The target is a GreA/GreB family elongation factor from Pseudomonadota.

Target sequence: ASAVYFGAWFSVEDEDGSTHDYRIVGADETDAARGWISIDAPFARAALKRRVDDDFEVQTPQGLRRCVITRIEYSEPARAR

Starting antibody Fv, with each chain numbered sequentially: VH: EVQLQQSGAELVKPGASVKLSCTASGFTSTTYYIHWVKQRPEQGLEWIGRIFPRSGTTKYDPKFQGKATITADTSSNTAYLQLSSLTSEDTAVYYCARGFALNYWGQGTTLTVSS VL: DIVLTQSQKFMSTSVGDRVSVTCKASQNVKGFLAWYQQKPGQSPKALIYSASKRYSGVPDRFTGSGSGTDFTLTISNVQSEDLAEYFCQQQHDEPYTFGGGTKLEIK

In silico complex, binder last:
């Protein structure tokens, strides 16, 4: 609710002002096109326990990425059809 | 397209207070940071602070604590910078800027503090 | 506070030249350095973020490089409209701080 944990839907703003939406799921439920990322992925690990207005860094193959969390929600898992 | 429109120039006397405004348009929400920056010819650009309008959460450069107060009104997509106990050192152009990395800048507001 | 030093306050160049504006940070800012262009009478315009990433709409003749403490903005094939002051800014630690600026004159 107040922080990013397993099952969170959260949004970030990158340094260029673009926004991206994610959902933290189990490793067998990932879907890159929807932004559903494994709890074990480096990006998800960097976001864990962060709150709205927290920033974080993560090293990616394209270089260092810095984001700020702008929204966190929890709801019935959308991954269940 | 995104745009930040700032309030008009101000001429005020020492000791007074002033409230400058910055209205955003072309953005989908108020989830982005709004920053305030002071510019003087010989002292350059100084970051005053920022606000996250949805939550009202602010951060300030300690040098501006007590001088500057940043607020926002999400219903009007407007951020404000209030400056108190004005002195000649407050004479400057004040900019608002939007985004985590100050991507978009308003046109600036000239404040002149003069007897 | 992290101090950013732009050692050249003024630079003069000609259309078609290549010019480099430098920025040195007093502490490691990793890659969190931005470059801004301010034309006379105008507000700053964002050019580069993350040391080397160009904002959409910024001509590719503007190139950012560097990391840690030493950063460079290079303008290739300089154009007359590049007459401006250029500022670096670190976004690693608050309070964010700006370099003192480099004024580019075009002859």
């Amino acid at each position: 609710a107040s922080a990013v944990y397993f099952g969170a839907w959260f949004s970030v703003e990158d340094e260029d002002g673009s926004t991206h939406d994610y959902r933290i799921v189990g490793a067998d439920e990932t879907d890159a096109a929807r932004g559903w990322i494994s709890i074990d992925a480096p990006f998800a690990r960097a976001a864990l326990k962060r709150r709205v207005d927290d920033d974080f860094e993560v090293q990616t193959p394209q270089g260092l990425r810095r984001c700020v969390i702008t929204r966190i929600e929890y709801s019935e898992p959308a991954r269940a059809r | 397209e995104v745009q930040l429109q700032q309030s008009g120039a101000e001429l005020v006397k020492p000791g007074a207070s002033v409230k400058l405004s910055c209205t955003a348009s072309g953005f989908t929400s108020t989830t982005y940071y709004i920053h305030w920056v002071k510019q003087r010819p010989e002292q350059g650009l100084e970051w005053i602070g920022r606000i996250f309008p949805r939550s009202g959460t602010t951060k300030y450069d300690p040098k501006f604590q007590g001088k500057a107060t940043i607020t926002a009104d999400t219903s009007s997509n407007t951020a404000y910078l209030q400056l108190s106990s004005l002195t000649s050192e407050d004479t400057a152009v004040y900019y608002c800027a939007r985004g985590f990395a100050l991507n978009y800048w308003g046109q600036g507001t000239t404040l002149t503090v003069s007897s | 506070d992290i101090v950013l030093t732009q050692s050249q306050k003024f630079m003069s160049t000609s259309v078609g030249d290549r010019v480099s504006v430098t920025c040195k940070a007093s502490q490691n800012v990793k890659g969190f350095l931005a470059w801004y262009q301010q034309k006379p009478g105008q507000s700053p315009k964002a050019l580069i973020y993350s040391a080397s990433k160009r904002y959409s709409g910024v001509p590719d003749r503007f190139t950012g490089s560097g990391s840690g403490t030493d950063f460079t903005l290079t303008i290739s094939n300089v154009q007359s409209e590049d007459l401006a002051e250029y500022f670096c800014q670190q976004q690693h630690d608050e309070p964010y701080t700006f370099g003192g600026g480099t004024k580019l004159e075009i002859k």

All structures and outcomes here are computed predictions about the binding interface, not measurements.

## Trial 1

If we introduce heavy Asn103Met and light Tyr49Gly, should we expect the binder to improve?

Result: No, expect no meaningful change. The starting design remains the baseline, our best so far. In CDR-H3, Met103 still rests against target Asp16 but loses asparagine's hydrogen bonds to the backbone of target Glu15 and Asp16. Framework Tyr49 lies against both residues and bonds to Asp16, whereas glycine only grazes Glu15. A new backbone hydrogen bond between light Ser50 and target Glu15 may partly compensate.

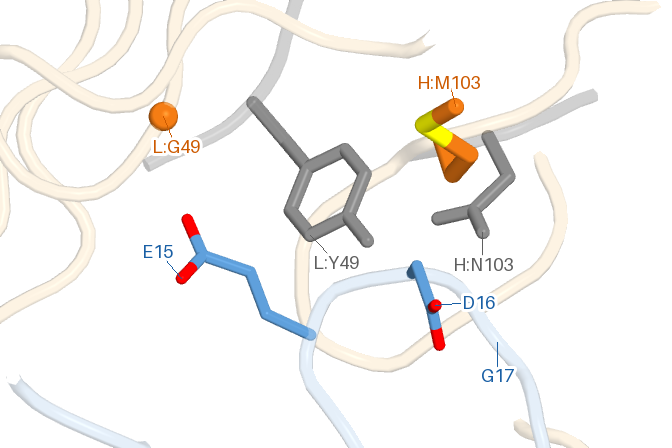
Heavy Asn103Met and light Tyr49Gly near target Glu15, Asp16 and Gly17, with old side chains gray, new ones orange and target residues blue. Each close-up shows one of several predicted models, with close polar atoms joined by dashes; a bond that most other predictions lack is treated as absent in the text.

## Trial 2

Can you tell whether heavy Phe52Tyr, Ser55Arg and Thr57Glu, all in CDR-H2, improve or worsen predicted binding?

Result: Neither; they look neutral, and the baseline stays. Tyr52 gains a hydrogen bond to target Asp53 but leaves target Val52 and Thr70. Arg55 gives up serine's bond to Asp53, and Glu57 makes no lasting contact. Heavy Arg54 gains a salt bridge to Asp53, while heavy Tyr33 and Phe100 lose hydrogen bonds. Gains and losses seem to cancel.

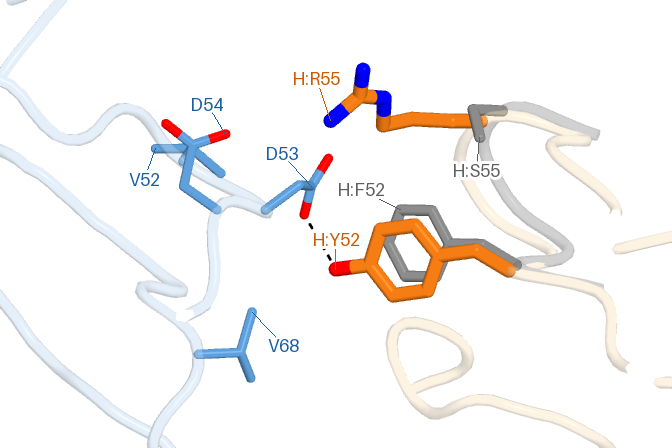
Heavy Phe52Tyr and Ser55Arg near target Val52, Asp53 and Asp54, with the old binder laid onto the new pose.

## Trial 3

Do heavy Tyr33Phe, heavy Ala101Leu and light His92Asn raise predicted binding?

Result: They don't; they lower it. The variant has no reliable placement on the target, so we must reason from the baseline. There, Tyr33 in CDR-H1 hydrogen-bonds to the backbone of target Asp53 and leans on target Val68. Phenylalanine lacks its hydroxyl, and leucine may crowd target Glu15, where Ala101 sits. His92 only brushes target Arg66. We cannot separate these effects.

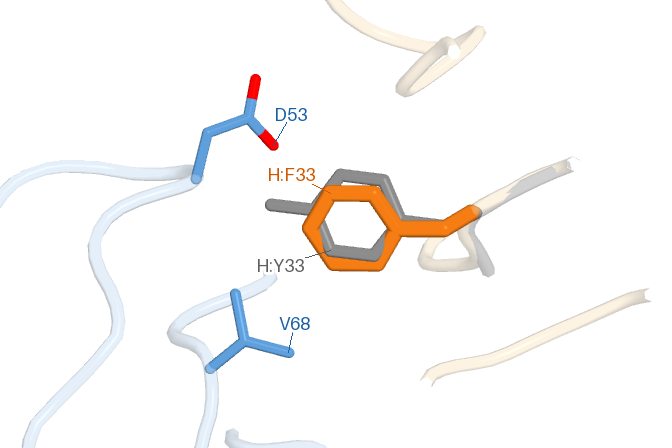
Heavy Tyr33Phe near target Asp53 and Val68, laid onto the baseline pose.

## Trial 4

Should we expect an improvement from heavy Tyr33Asn, heavy Thr57Pro and light Tyr49Arg?

Result: No, expect a decline, with the binding geometry uncertain. Asparagine may be too short to reach both of Tyr33's partners, and proline constrains CDR-H2 at a position that scarcely meets the target. Arginine looks suited to target Glu15 and Asp16, but its charge does not rescue this combination.

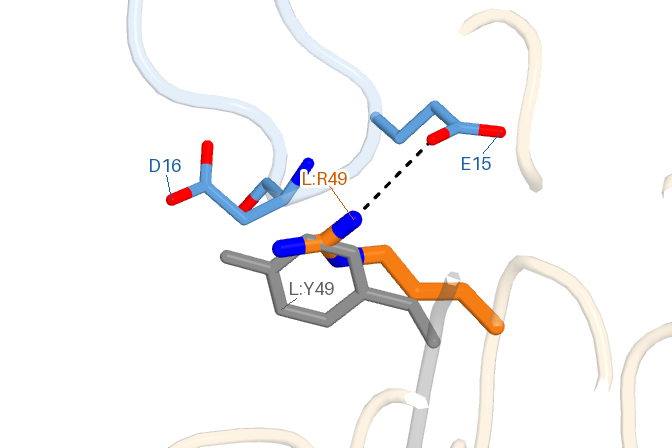
Light Tyr49Arg near target Glu15 and Asp16.

## Trial 5

Do heavy Tyr33Val, light Tyr49Pro and light Tyr96Leu improve or worsen predicted binding?

Result: They worsen it, and no dependable complex emerges. Valine's side chain cannot hydrogen-bond to target Asp53, and proline may distort the framework beside target Glu15 and Asp16. Light Tyr96 has only marginal contact with target Arg66. Any of these mutations could be responsible.

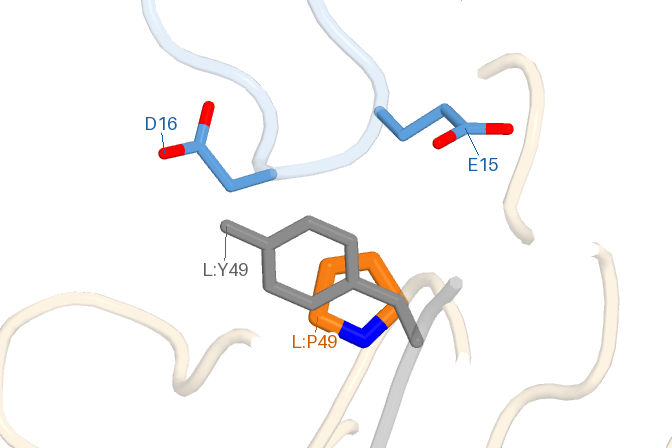
Light Tyr49Pro near target Glu15 and Asp16.

## Trial 6

Say whether heavy Ala101Asn alone raises predicted binding.

Result: It doesn't; it lowers it, leaving the pose in doubt. The small CDR-H3 alanine nestles against target Glu15. Both asparagine here and leucine in trial 3 appear in weaker predictions, which suggests there is little room for a larger side chain, polar or not.

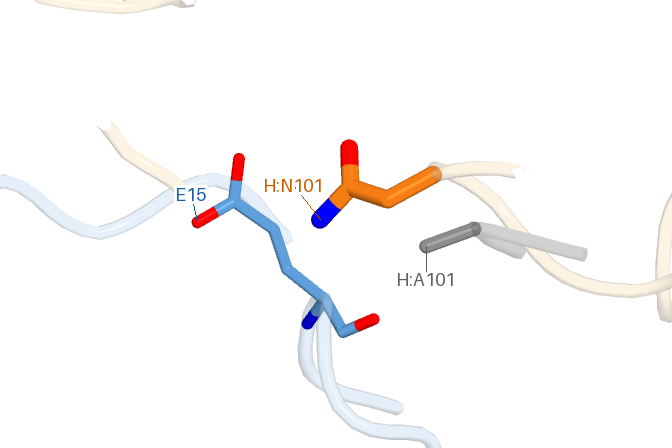
Heavy Ala101Asn beside target Glu15.

## Trial 7

If we introduce only light Tyr49Thr, should we expect the binder to improve?

Result: No, expect a decline and an unresolved pose. Threonine probably cannot reproduce tyrosine's contacts with target Glu15 and Asp16. Yet glycine is tolerated here alongside heavy Met103 in trial 1, so losing those contacts does not fully explain the result.

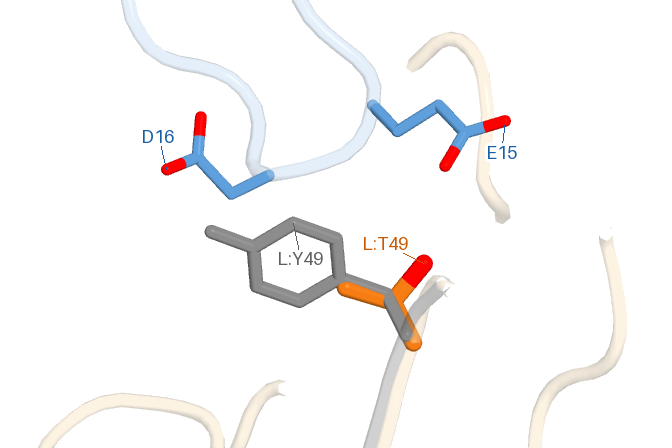
Light Tyr49Thr near target Glu15 and Asp16.

## Trial 8

Can you tell whether heavy Gly99Leu with light Ser50Pro improves or worsens predicted binding?

Result: The pair worsens it, and the antibody finds no convincing position. Ser50 in CDR-L2 hydrogen-bonds to target Glu15, which proline's side chain cannot do. Gly99 only skims target Glu13, but leucine there could reshape CDR-H3.

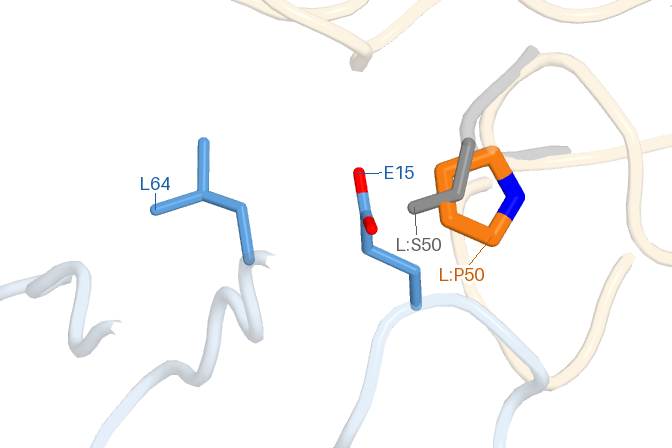
Light Ser50Pro near target Glu15 and Leu64, laid onto the baseline pose.

## Trial 9

Does light Ser50Tyr by itself raise predicted binding?

Result: It doesn't; it lowers it, with no trustworthy pose to inspect. Tyrosine keeps a hydroxyl but holds it much farther from the backbone. The bond to target Glu15 probably depends on serine's short reach.

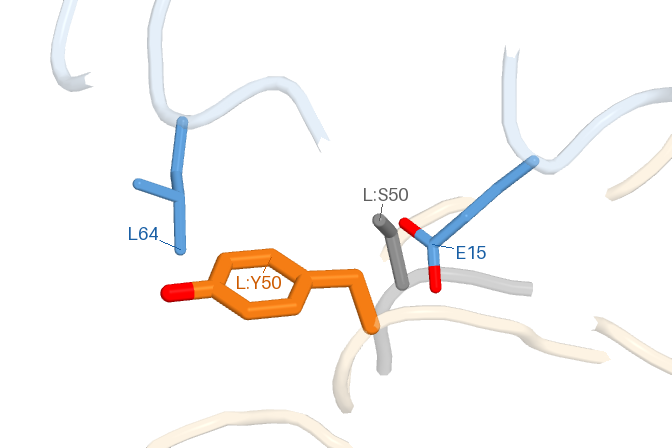
Light Ser50Tyr near target Glu15 and Leu64.

## Trial 10

Should we expect heavy Asn103Thr and light Tyr49Lys to improve the binder?

Result: No, expect a decline. Both original residues hold the target's Glu15–Asp16 loop, and the variant's placement is too uncertain to show what replaces their contacts. As with arginine, a positive charge facing this acidic loop is not enough.

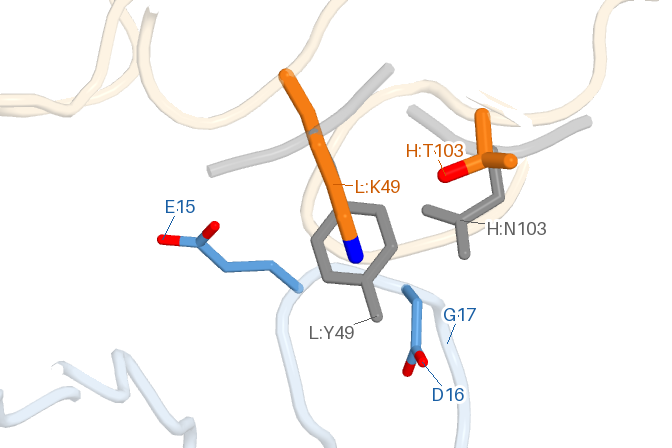
Heavy Asn103Thr and light Tyr49Lys near target Glu15, Asp16 and Gly17.

## Trial 11

Do heavy Ser55Ala and Phe100Tyr improve or worsen predicted binding?

Result: They improve it, and both enter the baseline. Phe100 in CDR-H3 lies against target Glu13, Glu15, Asp55, Arg66 and Val68. Tyrosine keeps these contacts, touches target Cys67, and adds hydrogen bonds to Asp55 and Arg66. Its hydroxyl plausibly suits these charged surroundings, though neither mutation is tested alone. Ala55 lets go of target Asp53, which now forms a salt bridge with heavy Arg50 and takes heavy Tyr33's hydrogen bond on its side chain.

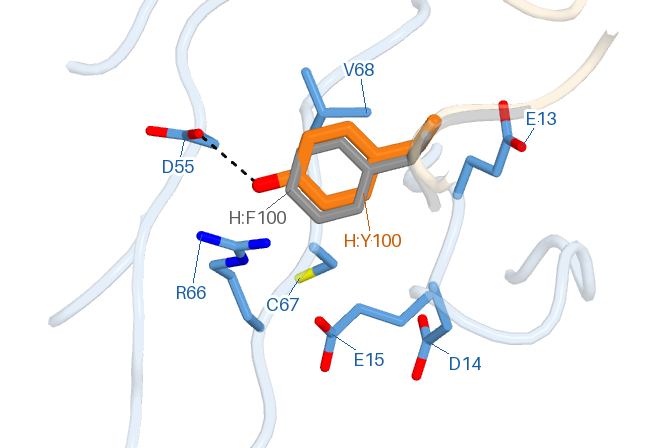
Heavy Phe100Tyr among target Glu13, Glu15, Asp55, Arg66 and Val68.

## Trial 12

Say whether heavy Tyr33Asp, heavy Tyr100Pro and light Ser50Phe raise predicted binding.

Result: They don't; they lower it sharply, and no credible complex forms in the model. Asp33 would bring a negative charge toward target Asp53. Pro100 removes the ring lying between target Glu13 and Arg66, and Phe50 cannot replace serine's bond to target Glu15. Each is a plausible cause.

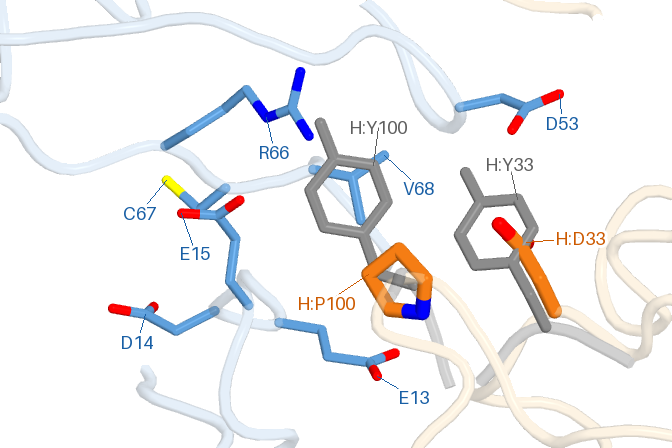
Heavy Tyr100Pro and Tyr33Asp near target Glu13, Asp53, Arg66 and Val68, laid onto the baseline pose.

## Trial 13

If we introduce heavy Thr31Asn, heavy Phe52Leu and light Gln91Asn, should we expect the binder to improve?

Result: Yes, a large improvement is expected, and all three are carried forward. Thr31 hardly meets the target, whereas Asn31 settles against target Arg71. Leu52 keeps target Thr70 but releases Val52. In CDR-L3, Asn91 retains the backbone hydrogen bond to target Arg66 and adds a bond to Glu15. Heavy Arg54 also gains a salt bridge with target Glu73. The new contacts likely help, but no single mutation can claim the gain.

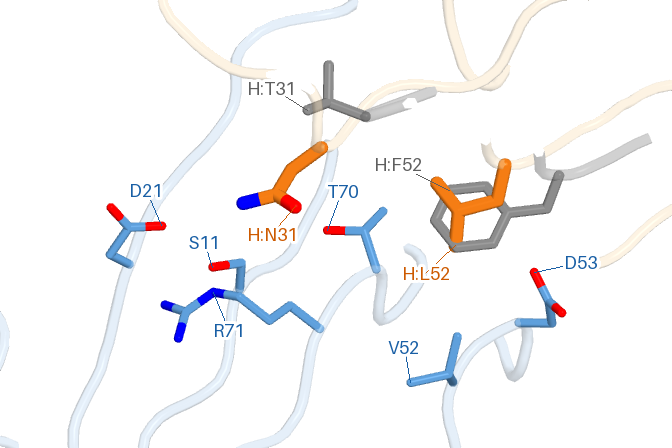
Heavy Thr31Asn and Phe52Leu near target Val52, Thr70 and Arg71.

## Trial 14

Can you tell whether heavy Arg54Glu improves or worsens predicted binding?

Result: It improves it, and joins the baseline. Although Arg54 pairs with target Glu73, it also presses against the positive target Arg71. Glutamate gives up Glu73 and forms a salt bridge with Arg71 instead. Turning repulsion into attraction is the likely reason for this isolated gain.

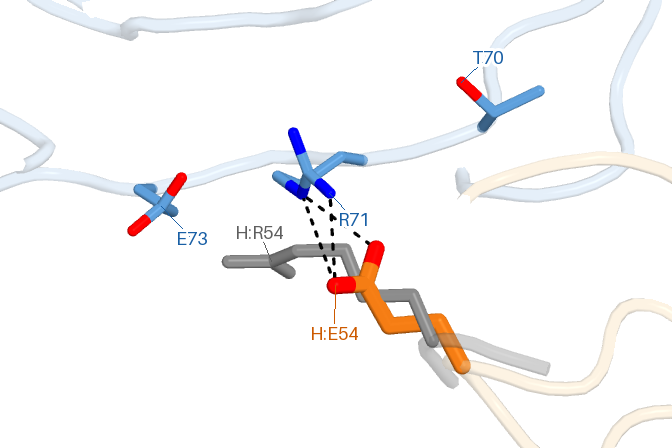
Heavy Arg54Glu near target Thr70, Arg71 and Glu73.

## Trial 15

Do heavy Asn31Asp and Leu52Ile raise predicted binding?

Result: They don't; they lower it greatly, so the baseline stands. Asp31 forms salt bridges with target Arg71 and Arg79, but loses the hydrogen bond and close fit that Asn31 now has with target Thr70. Ile52 also leaves Thr70, shifting to target Asp53, and heavy Thr57 loses its bond to Asp53. The new salt bridges apparently cannot pay for these losses.

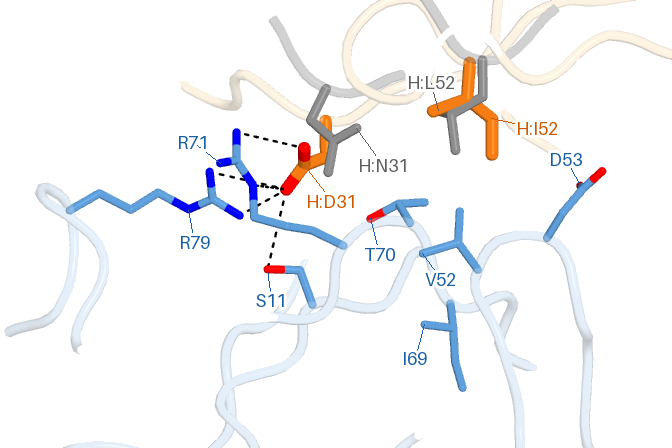
Heavy Asn31Asp and Leu52Ile near target Asp53, Thr70, Arg71 and Arg79.

## Trial 16

Should we expect an improvement from heavy Ser29Arg, heavy Thr57Ser and light Asn91Tyr?

Result: Yes, improvement is expected, and all three are kept. Ser29 has no lasting contact, but arginine reaches target Thr19 and forms a salt bridge with Asp21, despite nearing the positive Arg71. Ser57 preserves the bond to target Asp53. Tyr91 keeps the bonds to target Glu15 and Arg66 and also lies against Glu15. Heavy Thr30 gains a bond to Arg71, and heavy Tyr33 now meets target Thr70. The broader contact may explain the shared gain.

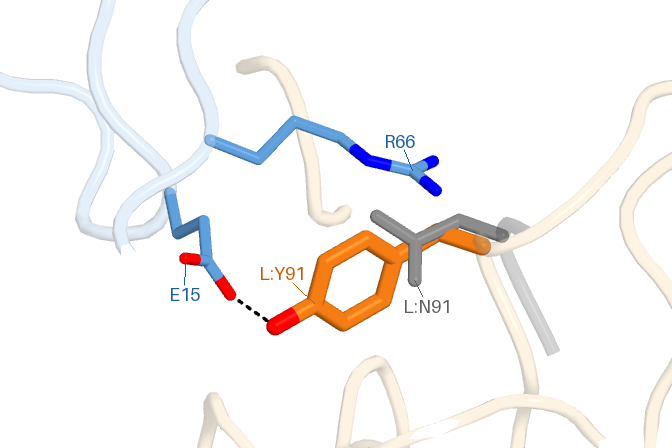
Light Asn91Tyr near target Glu15 and Arg66.

## The final design

The design from trial 16 is the best overall, with a confidently modelled interface and far better predicted binding than the start. It carries heavy Ser29Arg, Thr31Asn, Phe52Leu, Arg54Glu, Ser55Ala, Thr57Ser and Phe100Tyr, plus light Gln91Tyr.

Final sequence: VH: EVQLQQSGAELVKPGASVKLSCTASGFTRTNYYIHWVKQRPEQGLEWIGRILPEAGSTKYDPKFQGKATITADTSSNTAYLQLSSLTSEDTAVYYCARGYALNYWGQGTTLTVSS VL: DIVLTQSQKFMSTSVGDRVSVTCKASQNVKGFLAWYQQKPGQSPKALIYSASKRYSGVPDRFTGSGSGTDFTLTISNVQSEDLAEYFCQQYHDEPYTFGGGTKLEIK

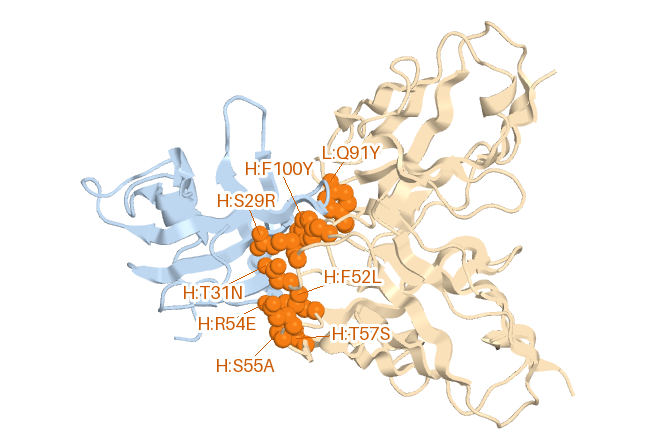
The whole final complex, with the target pale blue, the binder pale orange and side chains that differ from the start as orange spheres.

## What this target wants

Around target Glu13, Glu15, Asp16 and Arg66, the predictions favor aromatic rings and neutral hydrogen-bonding groups: tyrosine at heavy 100 and light 49 and 91, phenylalanine at light 32, and asparagine at heavy 103. They favor small residues beside Glu15, namely heavy Ala101 and light Ser50.

At target Asp53, they favor hydroxyls from heavy Tyr33 and Ser57 and the positive charge of heavy Arg50. Target Thr70 is best served by neutral heavy Asn31 and Leu52. Elsewhere, the favored design pairs opposite charges: heavy Glu54 with target Arg71, heavy Arg29 with target Asp21, and light Lys30 with target Glu57.

The predictions argue against enlarging heavy 101 or light 50, and against threonine at light 49 or arginine at heavy 54. On the evidence of combined mutations only, they also discourage replacing heavy Tyr33, putting proline in the interface, and trading the contacts with target Thr70 for extra salt bridges.